Engineer: The target is an acetyltransferase from Vibrio.

Target sequence: MEVESERLSIRWPEISDAWPLYQGYFSDVAASKFLGRAAHPNPEVTLRSIELWRSFRYDAQADTQVLSVVLKASLQPIGIMVLKREGTVIEIHFGLNRTYSGQGYATEMCRAMANALQASGYHKVWSYAHIEHTASLRVLEKAGFLPARRLRSWMVFPNLSNDKQDCLEMIYQADVIAQ

Starting minibinder: MTEKEYYKTSRKVFKLLEEIKKNGSNDEKTKEIIKLLAELAKAAKNDPDFKEMIKFLIKLFLKFQ

Structure prediction before any mutation:
Amino acid sequence: MEVESERLSIRWPEISDAWPLYQGYFSDVAASKFLGRAAHPNPEVTLRSIELWRSFRYDAQADTQVLSVVLKASLQPIGIMVLKREGTVIEIHFGLNRTYSGQGYATEMCRAMANALQASGYHKVWSYAHIEHTASLRVLEKAGFLPARRLRSWMVFPNLSNDKQDCLEMIYQADVIAQ
Amino acid sequence: MTEKEYYKTSRKVFKLLEEIKKNGSNDEKTKEIIKLLAELAKAAKNDPDFKEMIKFLIKLFLKFQ
Repeated sequence: MEVESERLSIRWPEISDAWPLYQGYFSDVAASKFLGRAAHPNPEVTLRSIELWRSFRYDAQADTQVLSVVLKASLQPIGIMVLKREGTVIEIHFGLNRTYSGQGYATEMCRAMANALQASGYHKVWSYAHIEHTASLRVLEKAGFLPARRLRSWMVFPNLSNDKQDCLEMIYQADVIAQ
Repeated sequence: MTEKEYYKTSRKVFKLLEEIKKNGSNDEKTKEIIKLLAELAKAAKNDPDFKEMIKFLIKLFLKFQ
């Protein structure tokens, strides 16, 4: 699902995205604190990941899409979105280069993607984040997601603990963002 | 060089690198990559982020030869 917003283009990744996404997002150890993955140790890891994610575009059995979030003004990739489909339910996640935080980009991308996915026929568009990841939860709320269930012992965050951690389920409600 | 021109030039380099990896190199591709890398290097001057990106591109070019 490729989507346009006011300032952003959300598109299938290109291999030229490898360096800016590595430098600005995937190598950032501090930003990995609430992620289910380790930071990328070198740009070759990011390049291989992008090659894999590009292949999902042409795989009819793939249930996952990993998309580049690109700033229209500069053509710079500044983040990613992950879509995981299960039937008519779709789960979304996002990541943003921290130097672009505080400018409404994360809210803009989540709102634009969630609205497009709902309009395309998904009956549930949802996300989750670590229960203490207040920044991510606030972005999702601003984008029109409402908290639903506490997901107890949901997953491991390797930069926090070896024990499974609680997450908060967030469900998109289009009526909320009309305000 | 504007940021937009920078990212456009970078995309050309990566496109040529893809072609070299898939189909092999030749003198035209090698000359064009060297030209584009020189343009990026000139624009980067003393910017350490651009210098690191150019090092990565050179490494890929040498690997795919």

Analyst: All structures and binding outcomes here are computed predictions, not measurements.

Engineer: What does F56W do in the binder's third helix?

Analyst: It is predicted to strengthen binding, and the mutant becomes the current lead. Phe56 lies against target Trp19, Pro43 and Glu44. Tryptophan keeps these, reaches target Ala18 and Leu47, and hydrogen-bonds to Glu44. Its larger ring and NH donor probably outweigh binder Leu60's lost packing against Leu47.

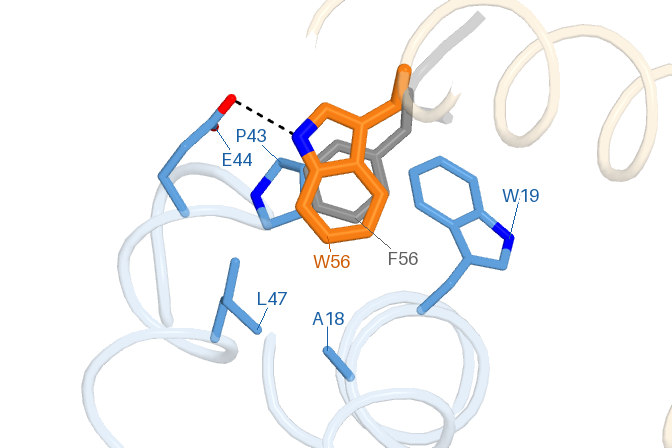
F56W, with the old side chain gray, the new one orange, and target Ala18, Trp19, Pro43, Glu44 and Leu47 blue. These views use one predicted model apiece and draw its polar contacts as dashes; only those that persist from model to model count as bonds in the text.

Engineer: And E3Q+R11H+F14R, in the first helix?

Analyst: The modelled interface deteriorates sharply, so the lead stands. The mutant cannot be placed reliably. In the lead, Glu3 grazes target Ser74, Arg11 forms a salt bridge with target Glu14, and Phe14 covers target Ile15 and Ser16. Losing the bridge or putting charge beside Ile15 could be responsible.

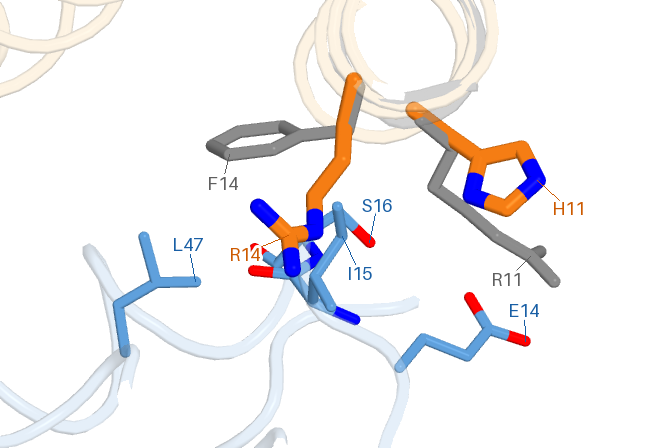
F14R and R11H laid onto the earlier pose, with target Glu14, Ile15, Ser16 and Leu47.

Engineer: What about E3K alone?

Analyst: This is expected to enhance affinity and is kept. Lys3 still only brushes target Ser74, now along with Gln76 and Tyr100, while binder Leu60 regains its packing against target Leu47. Such light contacts do not clearly explain the gain.

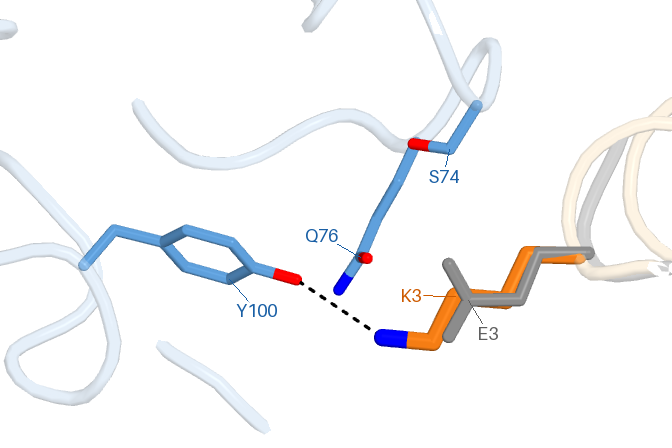
E3K beside target Ser74, Gln76 and Tyr100.

Engineer: How does Y7L+F14Q fare in the same helix?

Analyst: It is predicted to weaken binding greatly and is discarded. No dependable bound arrangement emerges. The lead's Tyr7 spans target Pro20, Leu75, Gln76 and Pro77, which leucine may be too small to cover. Polar glutamine may also suit target Ile15 less than Phe14 does.

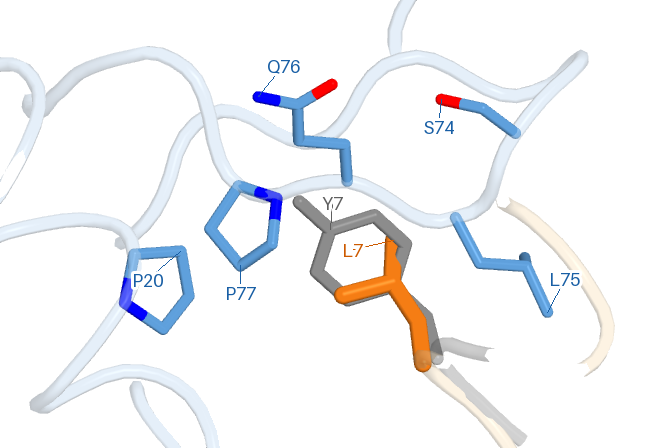
Y7L laid onto the earlier pose, with target Pro20, Ser74, Leu75, Gln76 and Pro77.

Engineer: What happens with V13I+F14V?

Analyst: The modelled interface improves, and both substitutions join the lead. Position 13 has no stable target contact before or after, while Val14 meets target Ile15 and Ser16 as phenylalanine does, suggesting that a small nonpolar group suffices. However, binder Lys21 loses its salt bridge to target Glu51, and Trp56 loses its hydrogen bond to target Glu44 and its packing with Leu47. The contacts leave the gain unexplained.

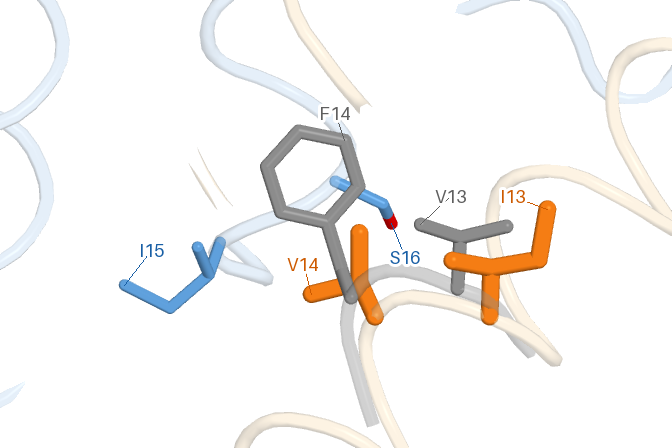
F14V and V13I with target Ile15 and Ser16.

Engineer: And K4Y+E52V, across the first and third helices?

Analyst: That pair is expected to reduce affinity substantially and is dropped. The lead's Lys4 rests on target Ser74 and Leu75, and its Glu52 on target Trp19, but the mutant's placement is uncertain. A bulky ring or short branched group may fit worse than these flexible, charged chains, though the effects cannot be separated.

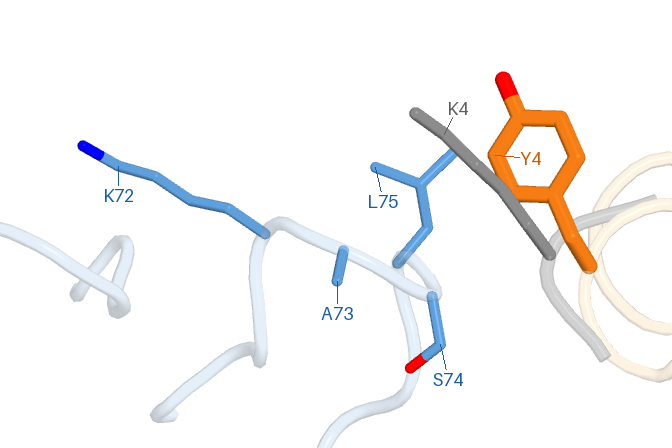
K4Y near target Lys72, Ala73, Ser74 and Leu75.

Engineer: What does R11L do by itself?

Analyst: It is predicted to weaken binding severely, so Arg11 stays. Leucine touches target Glu14 but cannot form the salt bridge. Binder Lys15 pairs with that glutamate instead, while binder Glu18 comes near its negative charge and leaves target Ile15, which Trp56 now contacts. Arginine's bridge appears worth keeping despite likely repulsion from the target's own Arg11.

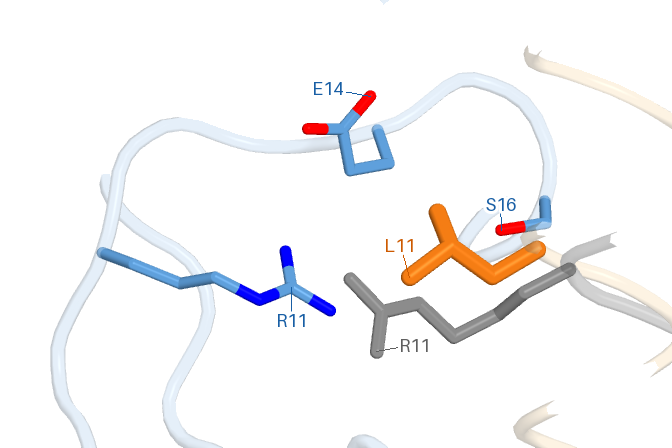
Binder R11L with target Arg11, Glu14 and Ser16.

Engineer: How about K63R, near the end of the third helix?

Analyst: The modelled interface deteriorates, and the lead keeps lysine. Both side chains form a salt bridge with target Glu44, so the contacts offer no clear reason.

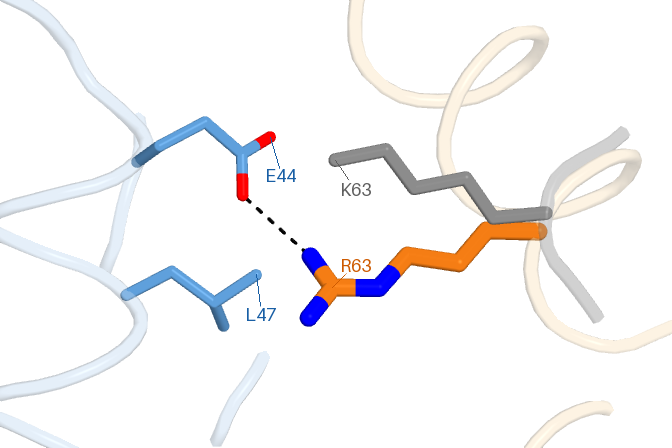
K63R with target Glu44 and Leu47.

Engineer: What comes of M53H, earlier in that helix?

Analyst: Histidine is expected to enhance affinity and is carried forward. Like methionine, it sits against target Trp19. Its flat, partly polar ring may match the indole better than a flexible chain does.

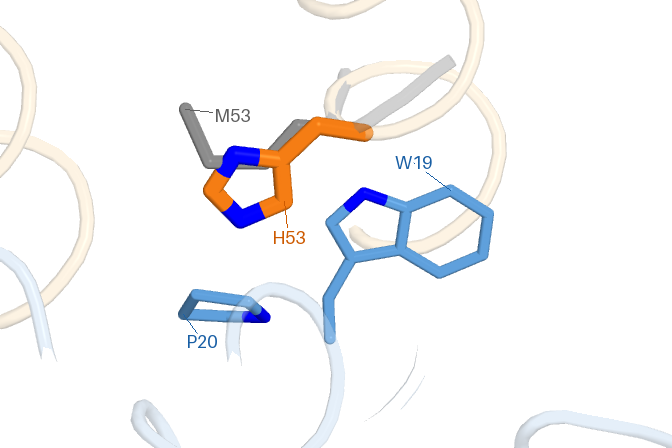
M53H beside target Trp19 and Pro20.

Engineer: And L60N?

Analyst: The modelled interface deteriorates markedly, so leucine remains. Leu60 only skims target Leu47 in the current lead, and Asn60 skims target Glu44 instead. Binder Trp56 recovers its hydrogen bond to Glu44 but loses target Ala18. Leucine may help seat that tryptophan or support the helix, which asparagine tends to favor less.

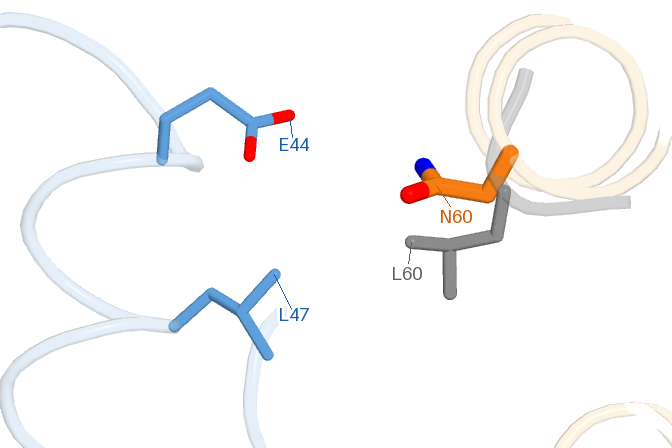
L60N with target Glu44 and Leu47.

Engineer: Back in the first helix, what about K4R?

Analyst: Predicted binding is essentially unchanged, and the lead retains Lys4. Arginine preserves the contacts with target Ser74 and Leu75 and adds a hydrogen bond to the backbone of target Lys72. That bond may merely replace one with water.

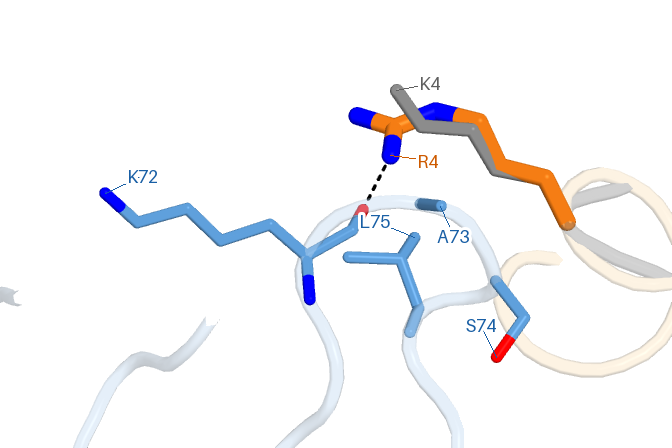
K4R with target Lys72, Ala73, Ser74 and Leu75.

Engineer: What does K51I do in the third helix?

Analyst: It is predicted to strengthen binding and enters the lead. Neither lysine nor isoleucine consistently touches the target. An effect within the binder is possible, but the contacts do not show a cause.

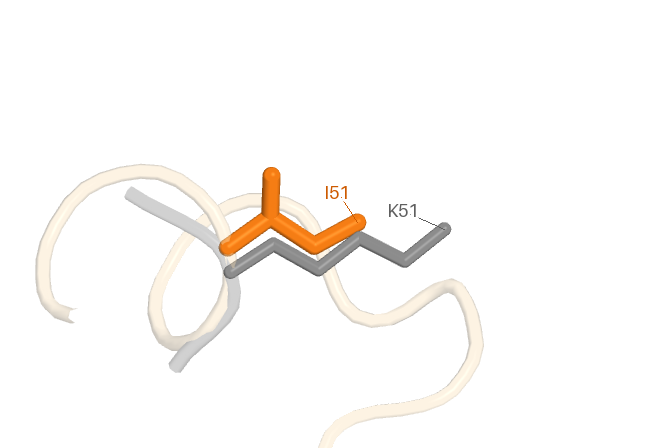
K51I, with no target residue close enough to draw.

Engineer: How does K8N+R11K+H53V turn out?

Analyst: It is expected to reduce affinity greatly and is set aside. The mutant has no trustworthy placement. In the lead, Lys8 meets target Leu75, Arg11 bridges to target Glu14 and touches Ser16, and His53 lies on target Trp19. Lysine preserves the charge at position 11, but each replacement has less reach, and any could contribute.

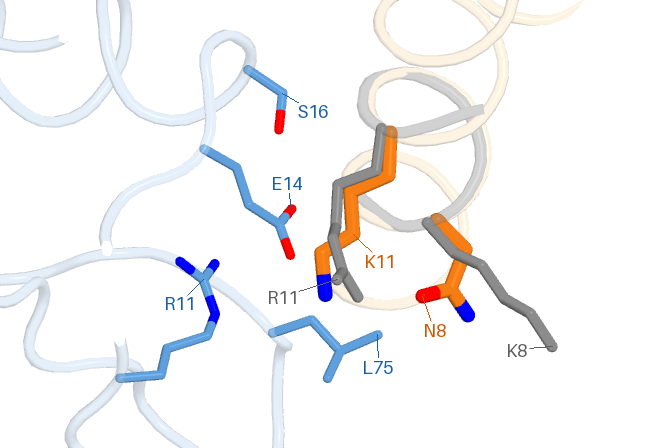
R11K and K8N laid onto the earlier pose, with target Arg11, Glu14, Ser16 and Leu75.

Engineer: And K21N+D49Y+H53M?

Analyst: Together they are predicted to weaken binding considerably, leaving the lead unchanged. Asn21 gives up a faint contact with target Glu51. Tyr49 trades aspartate's hydrogen bond and packing with target Gln23 for contact with target Trp19, where Met53 also sits. Binder Tyr7 gains target Pro77, and binder Arg11 loses target Ser16. The missing hydrogen bond may matter, as may reversing the favorable M53H.

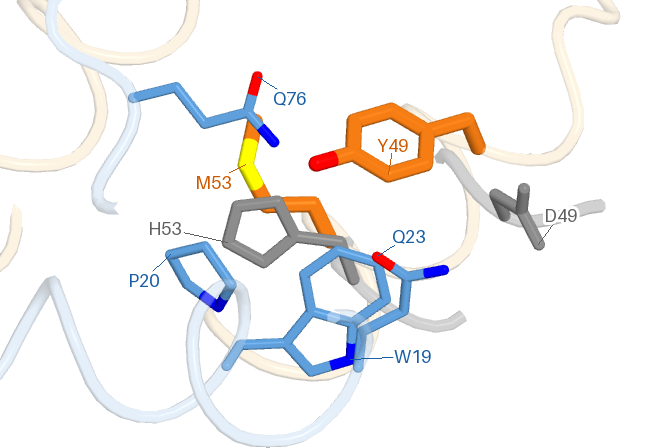
D49Y and H53M with target Trp19, Pro20, Gln23 and Gln76.

Engineer: What about Y7W+K8Q+L62K?

Analyst: The modelled interface improves, making this mutant the current lead. Trp7 keeps tyrosine's contacts with target Pro20, Leu75 and Gln76 and adds Ser74. Gln8 rests on Leu75 as lysine does, position 62 in the third helix still has no lasting target contact, and binder Arg11 loses its packing with target Ser16. The broader ring plausibly helps, but no mutant isolates it.

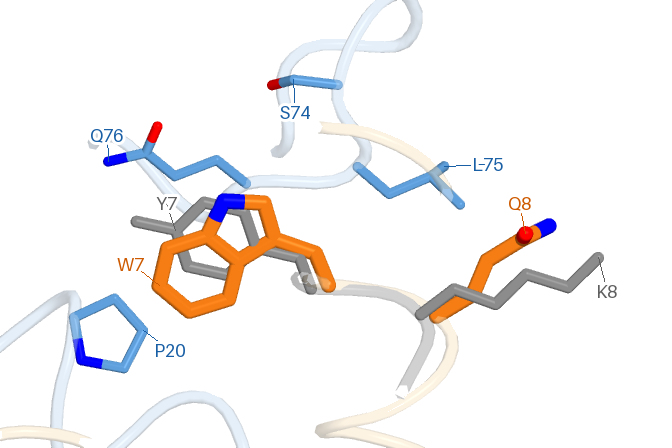
Y7W and K8Q with target Pro20, Ser74, Leu75 and Gln76.

Engineer: Which design is best overall?

Analyst: That lead, which is predicted to bind far more strongly than the start, with a confidently modelled interface. It carries E3K+Y7W+K8Q+V13I+F14V+K51I+M53H+F56W+L62K.

Final sequence: MTKKEYWQTSRKIVKLLEEIKKNGSNDEKTKEIIKLLAELAKAAKNDPDFIEHIKWLIKLFKKFQ

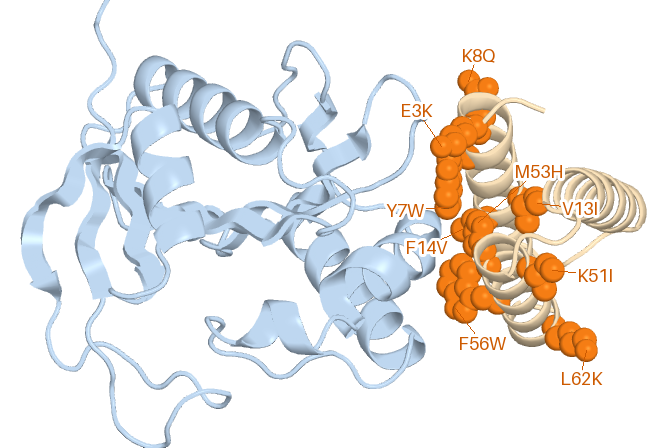
The final complex, with the target pale blue, the binder pale orange and side chains that differ from the start as orange spheres.

Engineer: What does this target want from a binder?

Analyst: The predictions favor large aromatics on two patches: binder Trp56 against target Ala18, Trp19 and Pro43, and binder Trp7 against target Pro20 and Ser74 through Gln76. Binder His53 and Glu52 add cover on Trp19, while Gln8 and lysine or arginine at position 4 lie along Leu75. Valine suffices at binder position 14, over target Ile15.

Around that packing, they favor complementary charges: binder Arg11 with target Glu14, binder Glu18 with target Arg54, and binder Lys63, in preference to arginine, with target Glu44.

They argue against leucine at binder position 11 and asparagine at 60, however light Leu60's contact looks. Polar residues at 14, leucine at 7, tyrosine at 4 or 49, and valine at 52 or 53 also warrant caution, though these appear only in combinations, so their individual costs are unknown.